Mutating a minibinder against human NipSnap homolog 3A

The surface that this binder covered on human Protein NipSnap homolog 3A was made of helices and neighbouring strands, with arginines and lysines lying beside a patch of hydrophobic side chains. All structures and binding outcomes described here were computed, not measured.

Target sequence: MLVLRSALTRALASRTLAPQMCSSFATGPRQYDGIFYEFRSYYLKPSKMNEFLENFEKNAHLRTAHSELVGYWSVEFGGRMNTVFHIWKYDNFAHRTEVRKALAKDKEWQEQFLIPNLALIDKQESEITYLVPWCKLEKPPKEGVYELATFQMKPGGPALWGDAFKRAVHAHVNLGYTKLVGVFHTEYGALNRVHVLWWNESADSRAAGRHKSHEDPRVVAAVRESVNYLVSQQNMLLIPTSFSPLK

Starting minibinder, 73 residues: GRSLDLDVDGLEPEAAPIVHDYWSRLSREQQRELFRALFGVSDDVDDDDVDEDIDAYLENLRQGRLFDFRLAR

Co-folded model of the target and the binder:
Amino acid sequence: MLVLRSALTRALASRTLAPQMCSSFATGPRQYDGIFYEFRSYYLKPSKMNEFLENFEKNAHLRTAHSELVGYWSVEFGGRMNTVFHIWKYDNFAHRTEVRKALAKDKEWQEQFLIPNLALIDKQESEITYLVPWCKLEKPPKEGVYELATFQMKPGGPALWGDAFKRAVHAHVNLGYTKLVGVFHTEYGALNRVHVLWWNESADSRAAGRHKSHEDPRVVAAVRESVNYLVSQQNMLLIPTSFSPLK
Amino acid sequence: GRSLDLDVDGLEPEAAPIVHDYWSRLSREQQRELFRALFGVSDDVDDDDVDEDIDAYLENLRQGRLFDFRLAR
Repeated sequence: MLVLRSALTRALASRTLAPQMCSSFATGPRQYDGIFYEFRSYYLKPSKMNEFLENFEKNAHLRTAHSELVGYWSVEFGGRMNTVFHIWKYDNFAHRTEVRKALAKDKEWQEQFLIPNLALIDKQESEITYLVPWCKLEKPPKEGVYELATFQMKPGGPALWGDAFKRAVHAHVNLGYTKLVGVFHTEYGALNRVHVLWWNESADSRAAGRHKSHEDPRVVAAVRESVNYLVSQQNMLLIPTSFSPLK
Repeated sequence: GRSLDLDVDGLEPEAAPIVHDYWSRLSREQQRELFRALFGVSDDVDDDDVDEDIDAYLENLRQGRLFDFRLAR
């Protein structure tokens, strides 16, 4: 009881000193446990997509022996052609460094996958993200399709727009047409960027649910509130690969 | 060349001995094919020039200096 009242008193004091300064999105004590998620996109050379995926499927165990794969997808719509998108979890930055060093010395990984397949990749991009403190990664009930919705928010940081964003996400979750897998905010990459990973049974079920959501008063109200902080958004349809942990 | 701008898992200087050994076991024809693909070498560049670049690349690997694809062209 006393500890709870002390935390509440501190939170109220912080609120009276700075508007929208809240711990619910990026600055909360619970968030920093070191764990981060690296988002990687590989843009494969024309005609090399299937070859790359077949070779990675055969050798994925050599890579996942070193660190946790969260999911691995081909980008079907909304992104560049011949693109794979994949997410990796790390305990902290020291862990990521040790994993990369171990992979560098792993003869099987180097010889069976990296050296012979490096030439199949045209370009690569990555971001470092944290899972928002109000979210837990949830495995969907069955196989389906995924959507990565990316929101570029105005400068001012999560303290400014975080609560409005959280309410908008929850409004969509409460409709029940889609399942929230996770919400991630960018630490290294474009600042004030948020990624929402959704699961849907199919692209058609997502389309039907999205059209219906445009009529829901709670969704409309939440969108109207959050749009004041929004610069742009993009959506990608992601198809899980056979070896993806999130299918 | 955009192919030199990759950050793929395990592409670190510590891999140089393994990469050198792998390349050393390839025939020269296989080395040319892989090198052209990896570094985006135009079909207009003849094999003698490619061979010089391959030899320079392999020497850098032997010395452990670079797995970096920004080598000399």

In the starting model, binder residues 6 to 12 ran across this surface as a loop. Its acidic side chains met target R63, R96 and R100, and its hydrophobic ones gathered around target L118. The binder's first helix lay along the target from A104 to I115, while its second helix reached target K45, L118 and A119. Each round mutated the current lead, which at first was this design.

Round 1. The variant with F67N and D68R had a predicted affinity similar to that of the current lead. Both positions sat in the binder's C-terminal loop and had no lasting contact with the target before or after, which may explain why removing an aromatic ring and reversing a charge mattered so little. Neither mutation was kept.

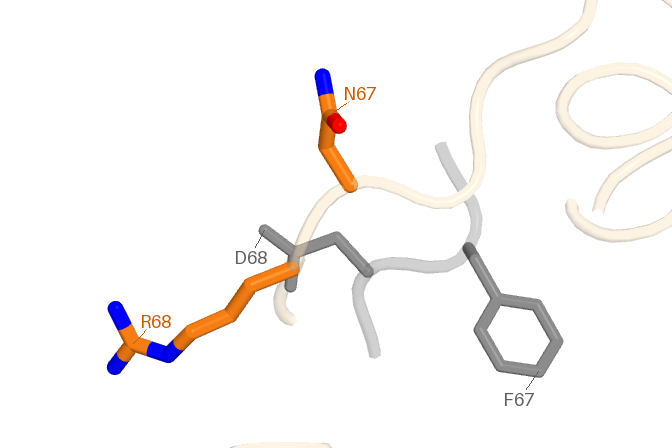
F67N and D68R, with the old binder overlaid on the new pose, old side chains gray and new ones orange; target residues, blue in close-ups, are too distant to appear here. Only one of the repeated predictions is pictured each time, with dashes for its possible hydrogen bonds; the text goes by what most predictions agree on, which may be fewer bonds.

Round 2. When E12L and A37E were introduced, modelled binding stayed about the same. In the binder's loop, L12 gave up the salt bridge to target R100 but still rested against R100 and A104, and now K101. In the second helix, E37 added a salt bridge to target K45 and contact with A119. The loss and gain may have cancelled, and the pair was dropped.

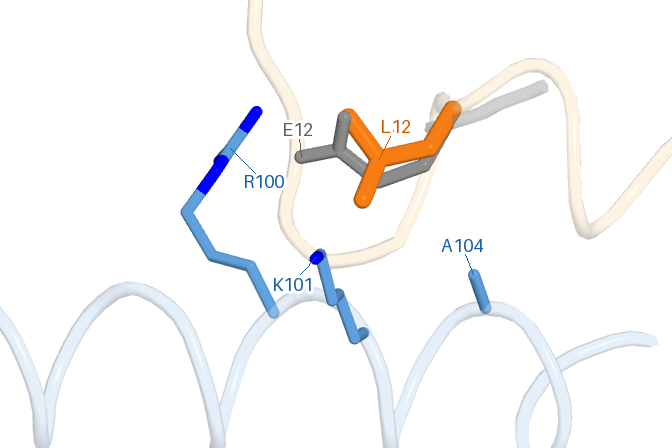
E12L beside target R100, K101 and A104.

Round 3. Mutated by V19M and G40D, the binder was predicted to bind slightly more strongly. In the first helix, M19 lay against target I115 as valine had, while loop residue 40 made no stable contact in either form. Elsewhere, binder D7 gained a salt bridge to target R40, and binder L11 reached target L114. The longer methionine may have suited the hydrophobic patch, but its effect was not isolated. Both mutations were carried forward.

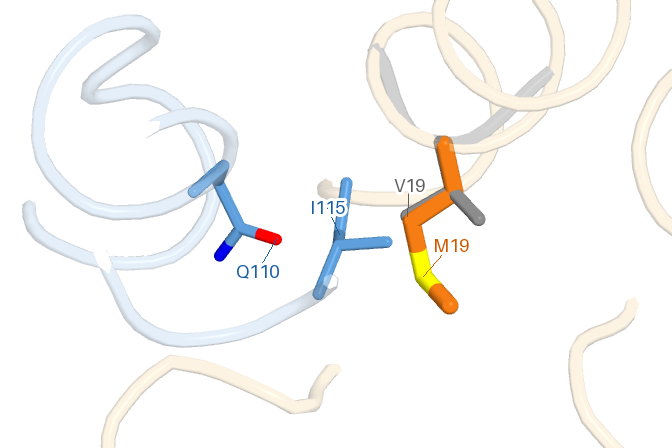
V19M with target Q110 and I115.

Round 4. The binder with L66V and R70E matched the current lead in predicted binding. The smaller hydrophobic side chain and the reversed charge both fell in the C-terminal loop, where neither old nor new residues engaged the target. The lead was unchanged.

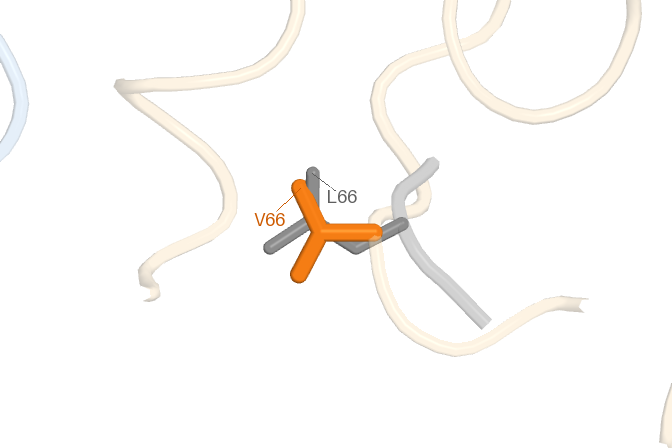
L66V, with no target residue near enough to draw.

Round 5. In silico, D9Y and I18N lowered affinity sharply. Binder D9 had formed salt bridges from the loop to target R63 and R100, and I18 in the first helix had leaned on target K105, K107 and Q110. The variant could not be placed reliably, so its contacts were unknown. Losing either the charge or the hydrophobic packing could have been responsible, and both mutations were discarded.

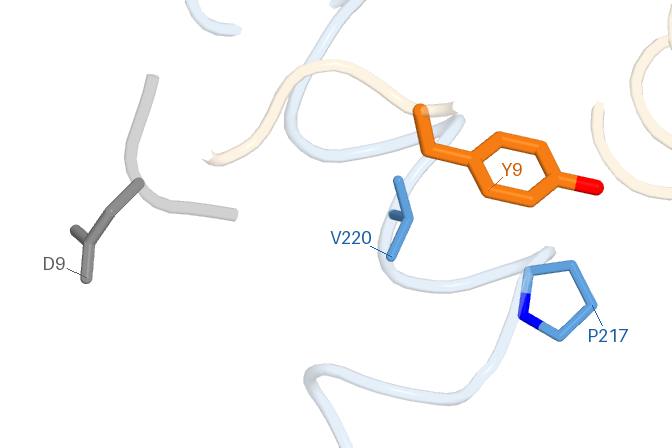
D9Y with target P217 and V220, the old binder overlaid on the new pose.

Round 6. For the variant with G10N and E14V, predicted affinity was far lower than the current lead's. Binder G10 had made a backbone hydrogen bond to target Q110, and E14 in the first helix had touched target K105. No trustworthy arrangement of the new complex emerged. Glycine may have allowed a loop shape that asparagine strained, or valine may have fitted poorly in the helix beside a lysine. Neither was retained.

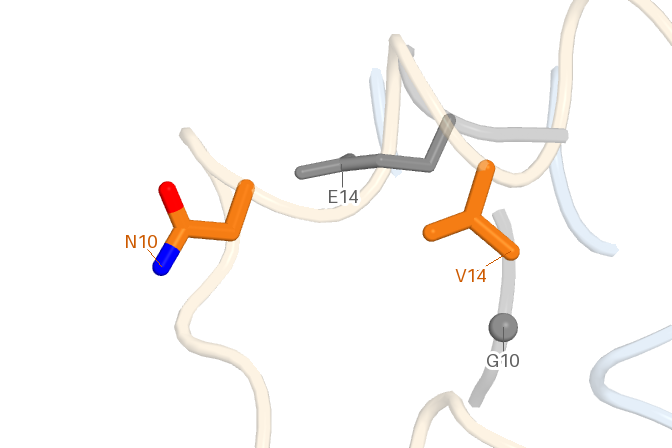
G10N and E14V, the old binder overlaid on the new pose, with no target residue in drawing range.

Round 7. With D7Q and D9L introduced, computed binding weakened. The two loop aspartates had paired with target R40, R63 and R100. Q7 now made only a backbone hydrogen bond to R100, and L9 turned up against target L114, L118 and Q124, while binder L6 lost its packing. This suggested that the loop had shifted once its charges no longer held it to the arginines. The lead stayed as it was.

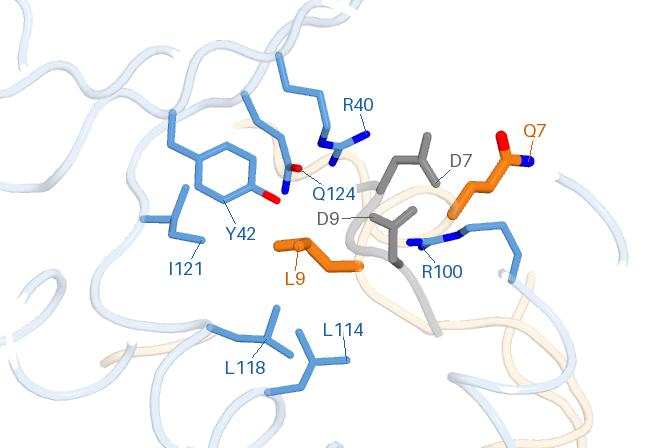
D7Q and D9L with target R40, R100, L114, L118 and Q124, the old binder overlaid on the new pose.

Round 8. Carrying D7I and D9R, the binder was expected to bind much less strongly. The aspartates' salt bridges vanished: I7 touched target L118, R9 found no steady partner, and binder L6 again lost its packing. Repulsion between R9 and the target's arginines would fit a larger loss than in round 7, although position 7 also differed. The pair was rejected.

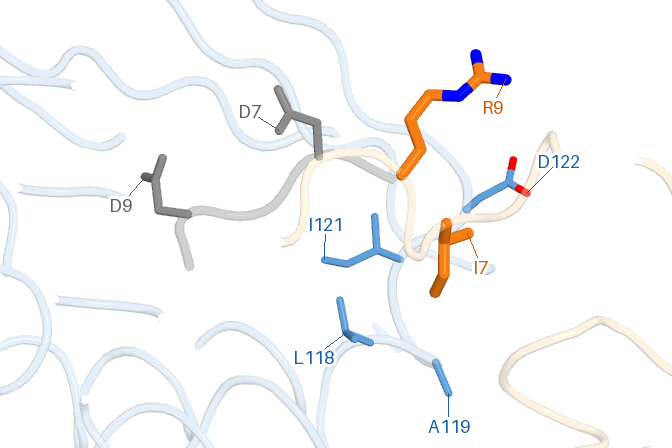
D7I and D9R with target L118, A119, I121 and D122, the old binder overlaid on the new pose.

Round 9. The binder with L11F and M19F drew level with the current lead in the predictions. F19 extended from target I115 to L114 and L118, whereas F11 in the loop kept L118 but lost L114. The rings seemed to redistribute hydrophobic contact more than add to it, and the pair was not adopted.

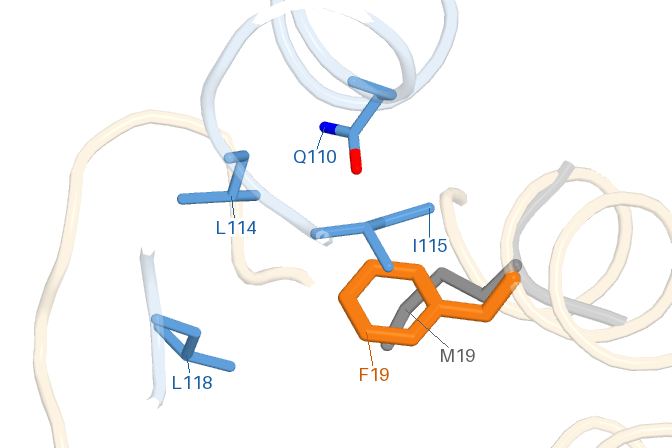
M19F with target Q110, L114, I115 and L118.

Round 10. By computation, D44S and N60H raised affinity for the target. Neither position, one in a loop and the other in the third helix, held a target contact before or after. Near the N-terminus, binder R2, L4 and L6 gained contacts with target I121, L118 and K123 respectively, while contacts with target Q124 and L114 were lost. The contacts did not explain how these mutations helped. Both entered the current lead.

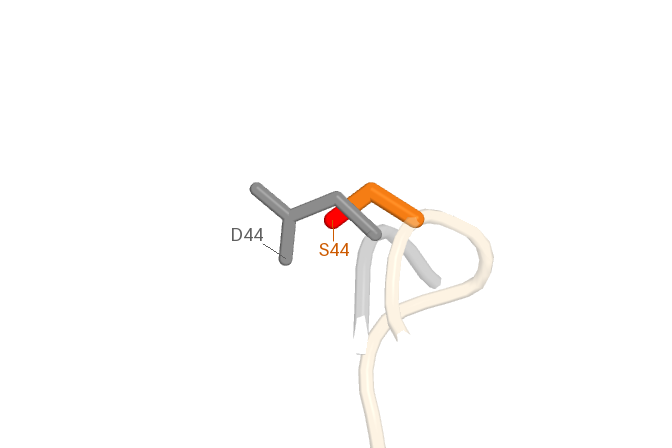
D44S, with no target residue close enough to show.

Round 11. The variant with M19F and L71P had slightly higher predicted affinity than the current lead. Methionine had touched only target I115, and phenylalanine spanned I115 and L118. Position 71, in the C-terminal loop, stayed off the target. A broad ring plausibly suited this hydrophobic patch, but it had brought no net gain alongside L11F in round 9, so the credit was uncertain. Both mutations were kept.

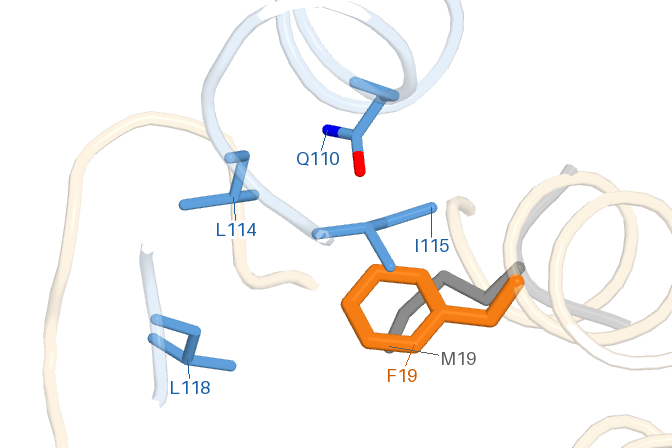
M19F among target Q110, L114, I115 and L118.

Round 12. Once D7K and V8M were introduced, predicted binding weakened. In the loop, K7 retained the backbone hydrogen bond to target R40 but lost the salt bridge to R100. M8 kept valine's contacts with target Y42, L114 and L118 and added F113 and I121, while binder L4 and L6 came off L118. A positive charge near arginines, crowding by methionine, or both may have caused the loss. Neither was carried forward.

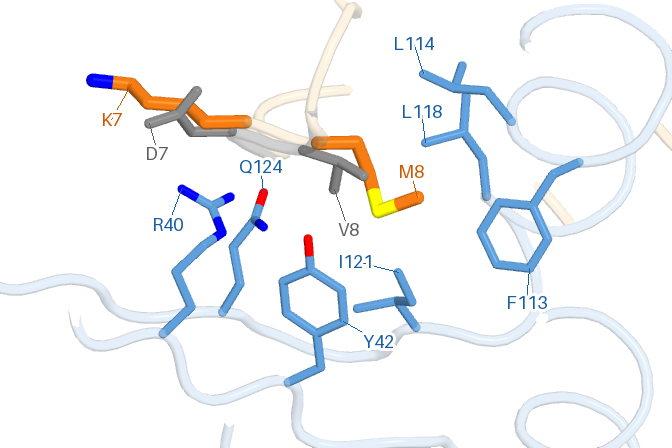
D7K and V8M with target R40, Y42, F113, L114, L118, I121 and Q124.

Round 13. Mutated by L11F and F19V, the binder was modelled to bind about as strongly as before. F11 touched target L118 just as leucine had, and the smaller V19 kept I115 but no longer reached L118. Extra bulk at position 11 may have offset the loss at 19. The current lead kept L11 and F19.

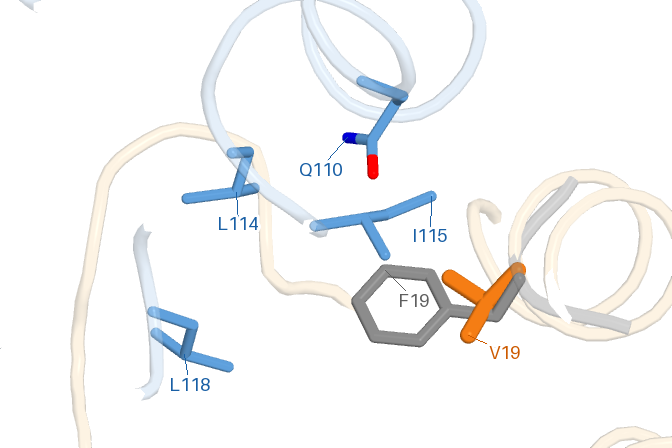
F19V with target Q110, L114, I115 and L118.

Round 14. The binder with D9F and A37I underperformed the current lead in predicted binding. F9 lay against target residues including R63, Y90, R100 and L103, but could not form aspartate's salt bridges. In the second helix, I37 kept the backbone hydrogen bond to target K45 and added contact with A119. Since position 37 had tolerated a larger residue in round 2, the lost charge was the likelier cause. Both mutations were set aside.

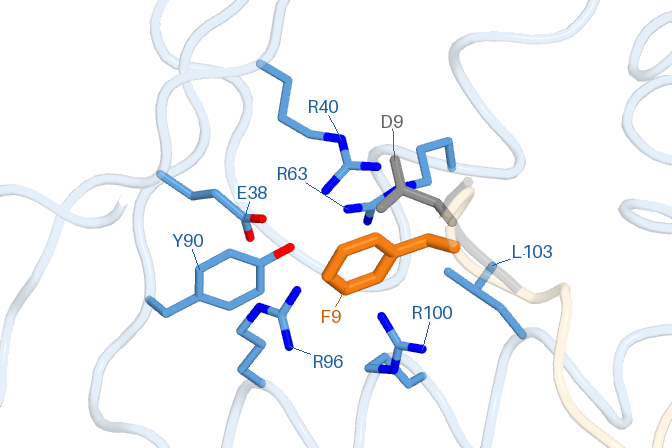
D9F with target R40, R63, Y90, R96, R100 and L103.

Round 15. In silico, F19V and L34M lowered affinity. V19 again held target I115 and lost L118. In the second helix, L34 had grazed target I115 and P116, and M34 brushed only I115. Thinner coverage of the hydrophobic patch, this time without F11, was a possible reason, though L34M could also have contributed. The pair was not kept.

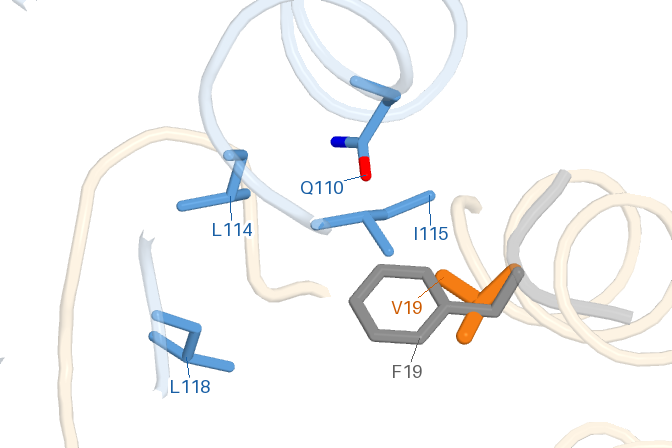
F19V beside target Q110, L114, I115 and L118.

The best design overall came from round 11. It differed from the start by V19F, G40D, D44S, N60H and L71P, and was predicted to bind far better, with a confidently modelled interface.

Final sequence: GRSLDLDVDGLEPEAAPIFHDYWSRLSREQQRELFRALFDVSDSVDDDDVDEDIDAYLEHLRQGRLFDFRPAR

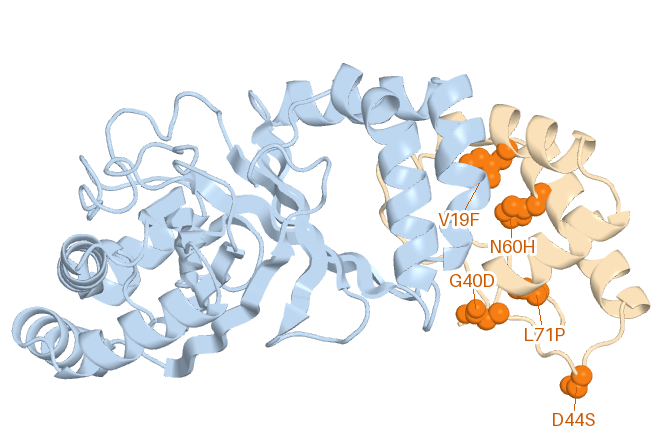
The final complex, with the target pale blue, the binder pale orange and side chains that differ from the start as orange spheres.

Against this target, the predictions favored a binder loop combining acidic and hydrophobic side chains. Binder D7, D9 and E12 paired with target R100, and D9 also with R63, although E12 appeared replaceable. Binder L4, L6, V8 and L11 surrounded target L118, and G10 hydrogen-bonded to target Q110. From the helices, binder F19, Y22 and L38 covered the patch around target I115 and L118; position 19 accepted several hydrophobic residues, with at most a modest preference for phenylalanine. Binder I18 added packing, and D21, R25 and D40 formed salt bridges with target K107, E111 and K45 respectively.

The predictions disfavored every variant that replaced binder D7 or D9 with a neutral or positive residue, even when the replacement touched more of the target. They also argued for caution at G10, E14 and I18, though paired mutations left individual blame unsettled. Above all, they favored keeping aspartates against the target's arginines and hydrophobic side chains over its I115 and L118.